# Shaping an antibody Fv against a Ferriphaselus tail assembly chaperone

The surface that the binder covers on this tail assembly chaperone from Ferriphaselus combines short helices, the loop between two of them, and a flexible-looking stretch toward the C-terminus. It mixes hydrophobic side chains with exposed backbone and charged groups. All structures and binding effects described here are inferred by computation, not observed in experiments.

Target sequence, possibly one domain of the protein: MINGKTITLSGREFVAPPVNWATFKQFKVEFAQIQQGTWTPDFDVMGSIILQALQRNYPELTEAELGKLLDIANIGIAFSAVMNASGFEDRAPGEAPAAVSPSTGTN

Starting Fv: VH: QVQLQESGPELVKPGASVKISCKASGYSFTNSFMSWVKQSNGKSLEWIGIIFPRNGNINYNQKFKGKATLTVDQASSTAYMQLNSLTSEDSAVYYCVRLEMFWDQKAYWGQGTTLTVSS VL: DIVLTQSPSSIYASLGERVTLTCKASQDIQGFLNWFQQKPGKSPKTLIYRAIVLMDGVPSRFSGGGSGQDYSLTISSLEFEDIGIYYCLQAKNRRLTFGGGTRLEIK

The predicted pose of the binder on its target:
């Protein structure tokens, strides 16, 4: 199980890992557009990225099965979880990244 | 928690310029868009423009090209809007609006900056 | 540019009534729609994003609906605190457009 964000889709829990290199390559135009701030959100692209990320932890998950779980209400949550796990997370400004050593209780 | 703190009210003379600030906290400044909105007479909403703080790319409403200039300072997580050649028609409340443009598009609003252009 | 047309322009309703506002987009916006409320003298407050997802702290009497070009906001049981103007907003292609607003008043 690859570490990631826990999400619930239509009552089922998933751990959403980051996208892998293969997914990055497949959607390199879309990821470049996201980085440049020019991407127009597309439901089919979002669903494909979500599916490929979840299949890293749930290799038996099919497109048809995920299609029954995703809806207009939850697709943005699922996509945000995958994108945040992949390094597009929202953080408080000014948070000190140099203190991100994995040691607990000290910084 | 997302917070947008705009600069305080401005009273200025016609022909002057003003620079309104919007300090952001509680989210990644470079992973969201910042937009500016004019509200006249407590009702009419007009989009001025949108800036992507990561690279400074801007889309302006054509109506506001030459009137408004949008900038950001990534180091201070602050967006700015300069308004030039002010007239009484520029008297309004100006909002900064943070948007998650790519997947949620949740709008978060600043408290507003009242601009009064008066002789 | 995507035009958002709100209707009705005004609603006068009694406490406890069900109230429905509509927002029609000039093209398919795939549920990428915000609803926000503005009370007199106050800044706007987002109630709903992604057409149907409530912001944290928004009462459950508010709900969103619709897809494609046709969207609605429903208040299941009107309360005094619901007085204000309601707007829809979309930001596709990094250009914001707003509905004309619906003014809600208590009889």
């Amino acid at each position: 199980m690859i570490n990631g964000k826990t999400i619930t889709l239509s009552g089922r829990e998933f751990v959403a890992p980051p996208v892998n290199w293969a997914t990055f390559k497949q959607f390199k135009v879309e990821f470049a557009q996201i980085q440049q701030g020019t991407w127009t959100p597309d439901f089919d692209v979002m669903g494909s990225i979500i599916l490929q990320a979840l299949q890293r932890n749930y290799p038996e998950l099919t497109e048809a099965e995920l299609g029954k779980l995703l809806d207009i209400a939850n697709i943005g949550i699922a996509f945000s979880a995958v994108m945040n796990a992949s390094g597009f997370e929202d953080r408080a400004p000014g948070e000190a990244p140099a203190a991100v050593s994995p040691s607990t209780g000290t910084n | 928690q997302v917070q947008l703190q705009e600069s305080g009210p401005e009273l200025v003379k016609p022909g002057a310029s003003v620079k309104i600030s919007c300090k952001a906290s509680g989210y990644s400044f470079t992973n969201s868009f910042m937009s500016w909105v004019k509200q006249s007479n407590g009702k009419s909403l007009e989009w001025i423009g949108i800036i992507f703080p990561r690279n400074g790319n801007i889309n302006y409403n054509q109506k506001f090209k030459g009137k408004a200039t949008l900038t950001v300072d990534q180091a201070s997580s602050t967006a700015y809007m300069q308004l030039n050649s002010l007239t009484s028609e520029d008297s309004a409340v100006y909002y900064c609006v943070r948007l998650e443009m790519f997947w949620d598009q949740k709008a978060y609003w600043g408290q507003g900056t009242t601009l009064t252009v008066s002789s | 540019d995507i035009v958002l047309t709100q209707s009705p322009s005004s609603i006068y309703a009694s406490l406890g009534e069900r109230v429905t506002l509509t927002c029609k987009a000039s093209q398919d916006i795939q549920g990428f729609l915000n609803w926000f409320q503005q009370k007199p003298g106050k800044s706007p407050k987002t109630l709903i994003y992604r057409a149907i997802v409530l912001m944290d702290g928004v009462p459950s009497r508010f709900s969103g609906g619709g897809s494609g070009q046709d969207y609605s906001l429903t208040i299941s049981s009107l309360e005094f605190e619901d007085i204000g103007i309601y707007y829809c907003l979309q930001a596709k292609n990094r250009r914001l457009t707003f509905g004309g607003g619906t003014r809600l008043e208590i009889k």

Numbering runs sequentially along each chain, without an antibody numbering scheme. Each candidate is built from and compared with the parent, the best design up to that point.

## VH phenylalanine 33 to glutamine

Problem: What does a polar side chain do at this CDR-H1 position?

Solution: Predicted affinity is much lower. VH Phe33 rests against target Gly37, and with glutamine no reliable complex emerges. Glycine leaves its backbone exposed to a flat ring, a fit this parent may depend on.

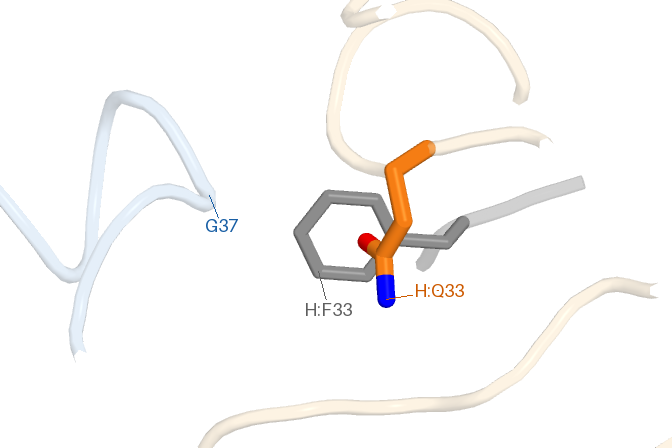
VH phenylalanine 33 to glutamine near target Gly37, with the old side chain gray, the new one orange and target residues blue. Only one of the repeated predictions is pictured each time, with dashes for its possible hydrogen bonds; the text follows the consensus of the predictions, so the two can differ.

## VH tyrosine 27 to isoleucine, serine 32 to alanine and phenylalanine 52 to methionine

Problem: How do these changes across CDR-H1 and CDR-H2 combine?

Solution: They give much lower predicted affinity. In the parent, VH Tyr27 grazes target Ala92, VH Ser32 has no lasting partner, and VH Phe52 covers target Gln36 and Gly37. The candidate cannot be placed reliably. Losing the Phe52 ring is a plausible cause, but it is not isolated.

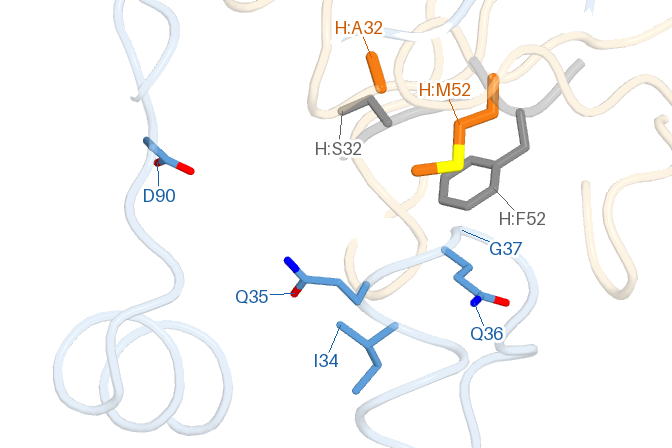
VH phenylalanine 52 to methionine and serine 32 to alanine, with target Ile34 through Gly37 and Asp90.

## VH phenylalanine 52 to tyrosine and VL asparagine 93 to proline

Problem: What follows from adding a hydroxyl in CDR-H2 and a proline in CDR-L3?

Solution: Predicted affinity is about the same, and the parent stays. VH Tyr52 covers target Gln36 and Gly37 as phenylalanine does. VL Pro93 only brushes target Thr40, giving up asparagine's hydrogen bond, while VL Gln30 gains contact with target Phe43. Small effects may cancel.

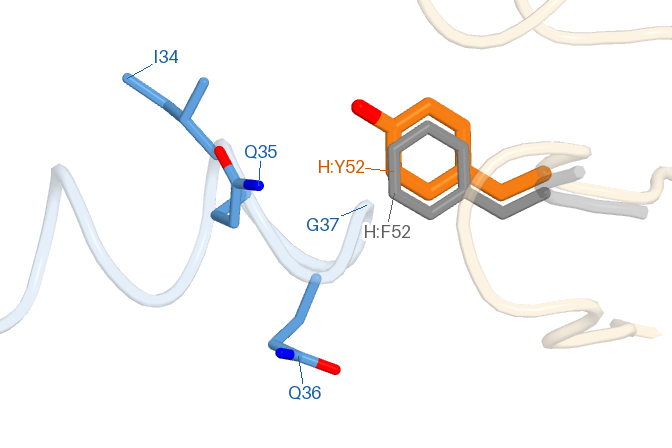
VH phenylalanine 52 to tyrosine beside target Ile34 through Gly37.

## VH phenylalanine 52 to threonine

Problem: How does a small, branched residue fare here?

Solution: The candidate has much lower predicted affinity and no dependable binding mode. Threonine probably cannot cover target Gln36 and Gly37 as a ring does. Together with the methionine and tyrosine candidates, this suggests that VH position 52 needs an aromatic face.

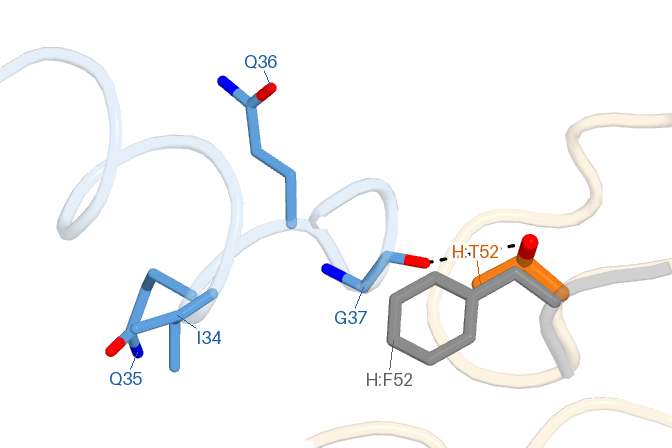
VH phenylalanine 52 to threonine beside target Ile34 through Gly37.

## VL isoleucine 52 to valine

Problem: What does trimming one carbon from this CDR-L2 residue do?

Solution: Predicted affinity is higher, and the candidate becomes the parent. Valine keeps isoleucine's contacts with target Ile72 and Ala73. Elsewhere, VH Phe102 reaches target Pro41 and VL Gln30 meets target Phe43, so the smaller side chain may let the Fv settle more closely.

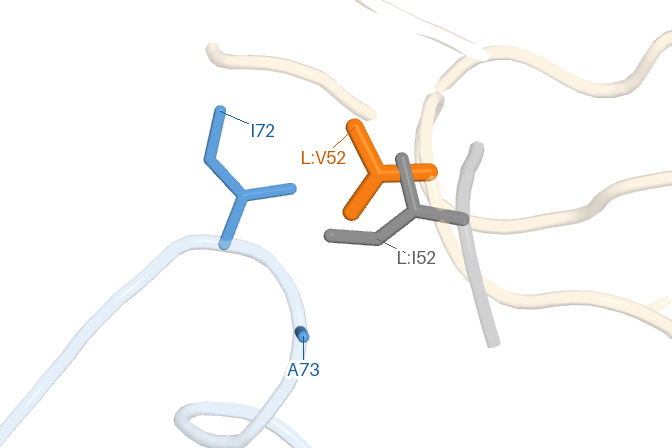
VL isoleucine 52 to valine beside target Ile72 and Ala73.

## VL valine 53 to tyrosine

Problem: What happens with an aromatic ring at the neighboring position?

Solution: Much lower predicted affinity results. VL Val53 sits against target Ala73, whereas the tyrosine candidate yields no trustworthy complex. There may be too little room for a ring.

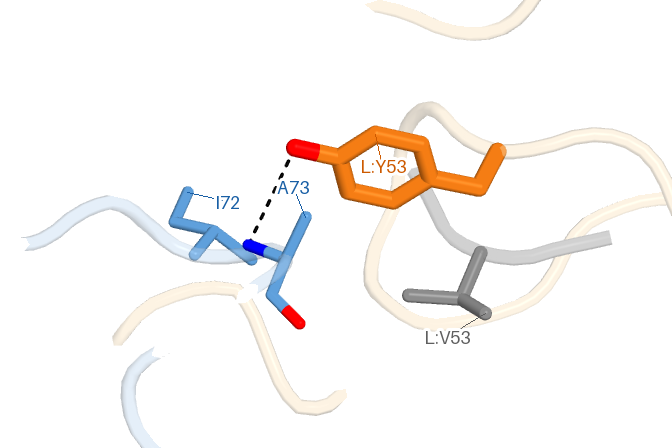
VL valine 53 to tyrosine near target Ile72 and Ala73.

## VH tyrosine 27 to arginine

Problem: How does a positive charge in CDR-H1 affect binding?

Solution: Predicted affinity is higher, so arginine is carried forward. VH Tyr27 only skims target Pro93, but arginine forms a salt bridge with target Asp90. Its long, charged side chain appears to suit this acidic stretch.

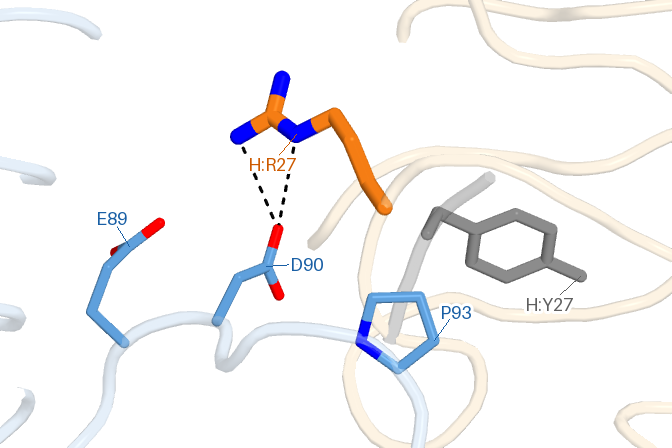
VH tyrosine 27 to arginine with target Glu89, Asp90 and Pro93.

## VH aspartate 104 to serine

Problem: What is the effect of removing this CDR-H3 charge?

Solution: The change leads to lower predicted affinity. Neither residue holds on to the target, yet VH Arg27 loses its salt bridge with target Asp90, and VL Arg50 its hydrogen bond to the target's Ala73 backbone. Aspartate may help organize the binding loops indirectly.

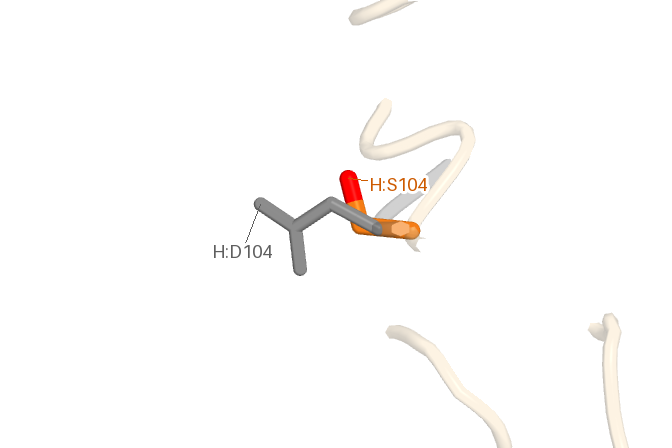
VH aspartate 104 to serine, with no target residue close enough to draw.

## VH glycine 26 to histidine, VH arginine 27 to serine and VL asparagine 93 to alanine

Problem: How do these CDR-H1 and CDR-L3 changes fare together?

Solution: Predicted affinity is lower. None of the new residues engages the target. The salt bridge to target Asp90 disappears, as do the light touches of VH Gly26 on target Pro93 and VL Asn93 on target Thr40. VH Phe102 also leaves target Pro41, and VL Arg50 loses its bond to target Ala73. The salt bridge is a likely contributor, though not a proven one.

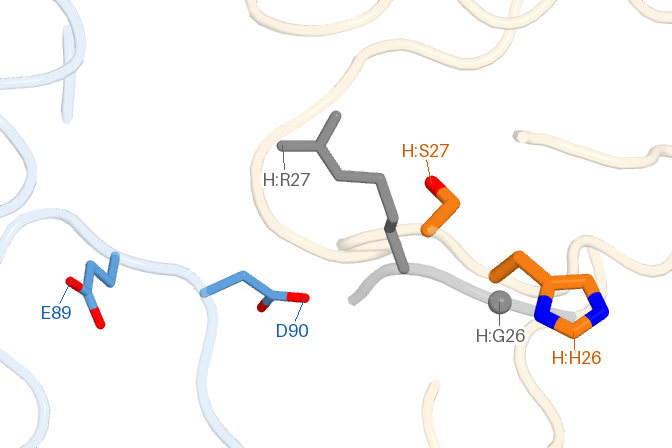
VH arginine 27 to serine and glycine 26 to histidine near target Glu89 and Asp90.

## VH serine 28 to arginine, VH methionine 101 to tryptophan and VL leucine 96 to tryptophan

Problem: What do larger side chains do in CDR-H1, CDR-H3 and CDR-L3?

Solution: Predicted affinity is higher, and all three enter the parent. VH Ser28 lies against target Asp90 and Arg91, with a backbone hydrogen bond to the latter, while arginine only grazes them. VH Trp101 brushes target Ile34 and Phe88, where methionine has no stable contact. VL position 96 stays off the target. The binder shifts, and VH Arg27 loses its salt bridge. These contacts do not explain the gain, and no single change can be credited.

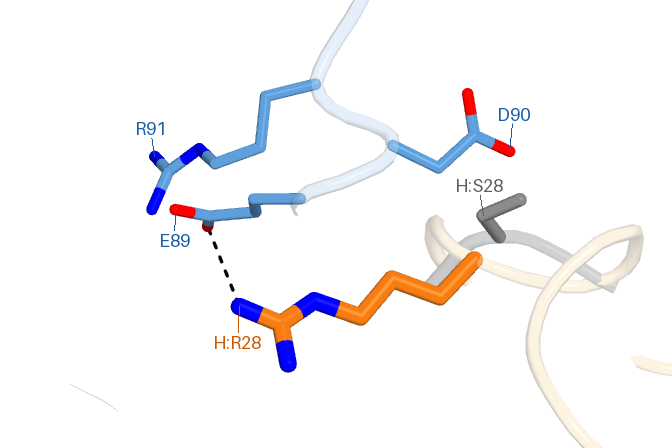
VH serine 28 to arginine with target Glu89, Asp90 and Arg91.

## VH glycine 56 to tyrosine

Problem: What does a ring in place of this CDR-H2 glycine do?

Solution: Predicted affinity is essentially unchanged, so glycine stays. It makes only glancing contact with target Ser103, and tyrosine finds no lasting partner although the binder shifts. The added bulk seems to go unused.

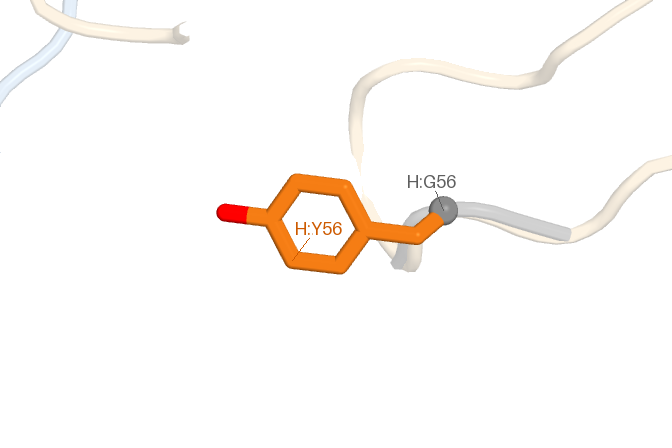
VH glycine 56 to tyrosine, with the old binder laid onto the new pose and no target residue close enough to draw.

## VH arginine 27 to proline and phenylalanine 33 to glutamine

Problem: How does this pair of CDR-H1 changes fare in the current parent?

Solution: The pair has higher predicted affinity and is carried forward. VH Arg27 by now only skims target Asp90, so proline, which contacts nothing, gives up little. VH Gln33 replaces the ring's contact on target Gly37 with a hydrogen bond to its backbone. As the binder shifts, VL Arg50 meets target Ile72 and VL Lys92 meets target Thr40, while VH Phe102 leaves target Pro41.

Glutamine alone gives much lower predicted affinity in the starting design, so its effect seems to depend on context, whether the proline or the intervening changes.

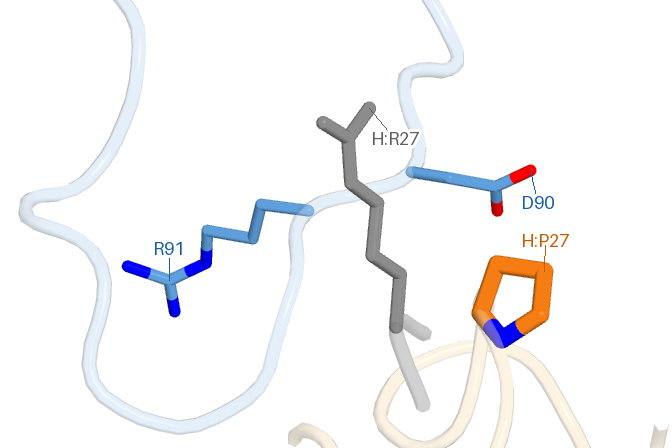
VH arginine 27 to proline near target Asp90 and Arg91.

## VH arginine 54 to glycine

Problem: What follows from removing this CDR-H2 side chain?

Solution: Predicted affinity is much lower. Arginine only lightly touches target Gln35, Phe88 and Glu89, and glycine engages none of them. VH Phe52 slides from target Gln36 toward Thr38, VH Trp103 trades target Met46 for Ile34, and VL Arg50 loses its fit against target Ile72. Arginine may help align the whole interface.

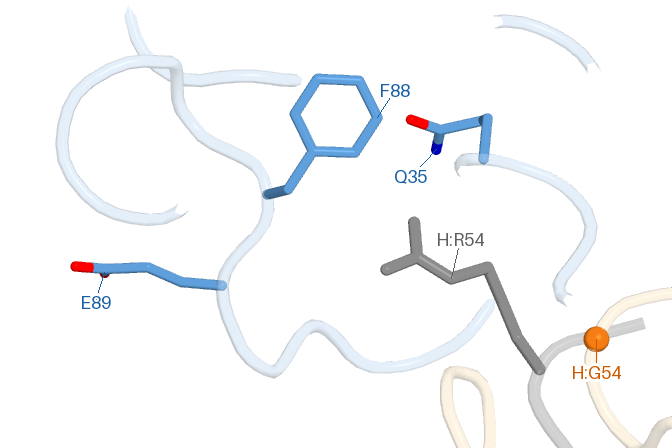
VH arginine 54 to glycine with target Gln35, Phe88 and Glu89.

## VH asparagine 55 to serine and VL phenylalanine 32 to threonine

Problem: How do smaller hydroxyl side chains fare in CDR-H2 and CDR-L1?

Solution: Together they yield much lower predicted affinity. In the parent, VH Asn55 hydrogen-bonds to the target's Gln36 backbone and VL Phe32 leans on target Pro41, a favorable ring-to-proline pairing. The candidate has no credible placement, and either loss could be responsible.

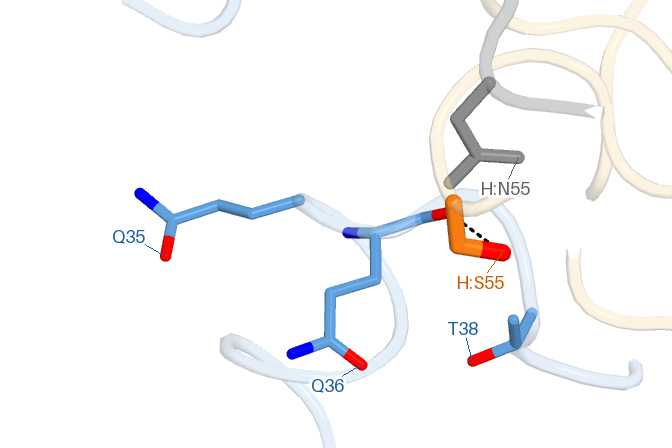
VH asparagine 55 to serine near target Gln35, Gln36 and Thr38.

## VH arginine 28 to leucine

Problem: What does a hydrophobic residue do at this CDR-H1 position?

Solution: Predicted affinity is lower. In this parent, VH Arg28 lies against target Asp90 and forms a salt bridge with it. Leucine makes no lasting contact, probably because it lacks both the reach and the charge.

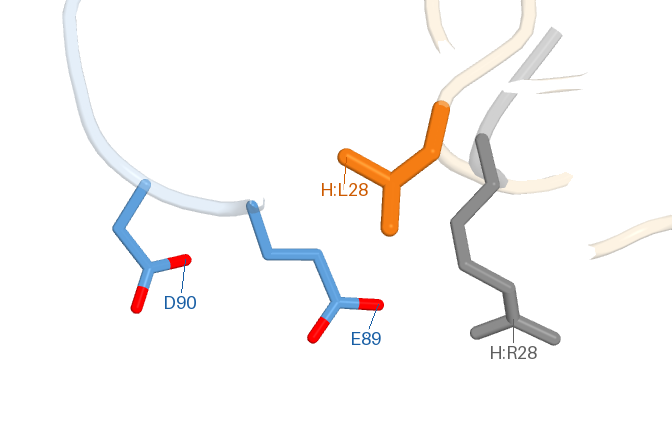
VH arginine 28 to leucine near target Glu89 and Asp90.

## VH arginine 54 to valine

Problem: How does a compact hydrophobic side chain compare with arginine?

Solution: Here the predicted affinity is much lower. Valine grazes target Gln35, Gln36 and Gly37 but misses Phe88 and Glu89. VH Gln33 loses its bond to target Gly37, VH Phe52 leaves target Gln36, and VL Gln30 leaves target Asp42. As with glycine, the result suggests that arginine's length or charge matters.

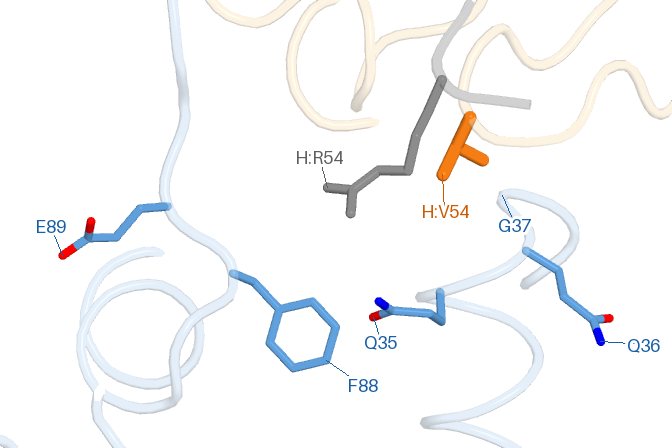
VH arginine 54 to valine with target Gln35 through Gly37, Phe88 and Glu89.

## VH asparagine 31 to serine

Problem: What happens when this polar CDR-H1 residue is shortened?

Solution: Predicted affinity is similar, and asparagine stays. It rests on target Phe88 and hydrogen-bonds to the target's Glu89 backbone, whereas serine lies against target Asp90. VL Lys92 also loses contact with target Thr40. The new contact may offset these losses.

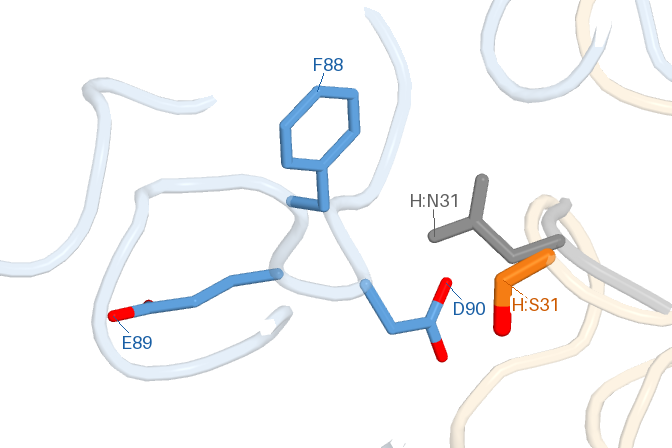
VH asparagine 31 to serine with target Phe88, Glu89 and Asp90.

## VH arginine 54 to serine and tryptophan 103 to glutamine

Problem: How do these CDR-H2 and CDR-H3 changes combine?

Solution: Predicted affinity is much lower, with no convincing complex. In the parent, VH Trp103 nestles among target Pro41, Met46, Phe79, Ser80 and Met83 and hydrogen-bonds to Ser80. Glutamine is unlikely to fill that largely hydrophobic site. However, VH Arg54 and its light contacts also go, and other replacements there are costly by themselves, so the blame cannot be divided.

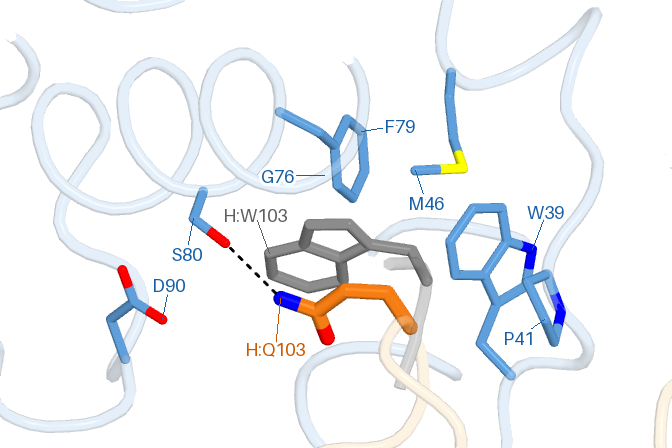
VH tryptophan 103 to glutamine among target Trp39, Pro41, Met46, Phe79 and Ser80.

## What this target asks of a binder

The best design combines VH Pro27, Arg28, Gln33 and Trp101 with VL Val52 and Trp96. Its predicted affinity is much higher than that of the starting Fv, and its interface is modelled with confidence.

Final Fv: VH: QVQLQESGPELVKPGASVKISCKASGPRFTNSQMSWVKQSNGKSLEWIGIIFPRNGNINYNQKFKGKATLTVDQASSTAYMQLNSLTSEDSAVYYCVRLEWFWDQKAYWGQGTTLTVSS VL: DIVLTQSPSSIYASLGERVTLTCKASQDIQGFLNWFQQKPGKSPKTLIYRAVVLMDGVPSRFSGGGSGQDYSLTISSLEFEDIGIYYCLQAKNRRWTFGGGTRLEIK

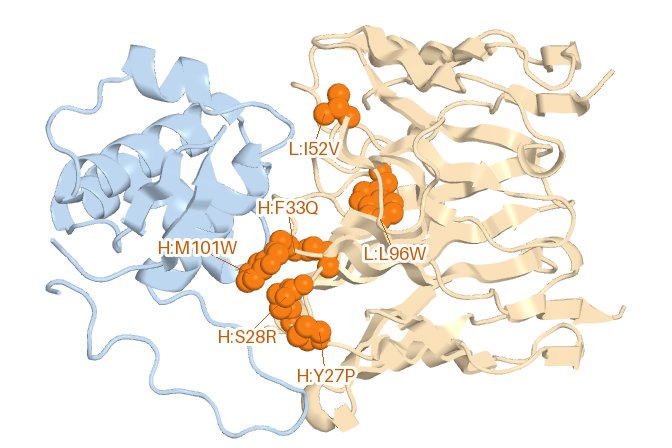
The final complex, with the target pale blue, the binder pale orange and side chains that differ from the start as orange spheres.

Around target Gln36 and Gly37, the predictions favor an aromatic ring at VH 52, supported by backbone hydrogen bonds from VH Asn55, VL Arg94 and, in this context, VH Gln33. Hydrophobic contact comes from VH Phe102 against target Ile34 and Trp39, VH Trp103 against target Met46, Phe79 and Met83, and VL Phe32 against target Pro41, although none is tested alone.

Near the target's acidic Glu89 and Asp90, the predictions favor arginine at VH 28 and VH 54, while VH 31 accepts asparagine or serine. Against target Ile72 and Ala73, they favor compact valines at VL 52 and VL 53.

They argue against a bulky ring at VL 53, losing the ring at VH 52, shortening either of those VH arginines, and replacing VH Asp104 with serine, even though that aspartate has no direct hold on the target.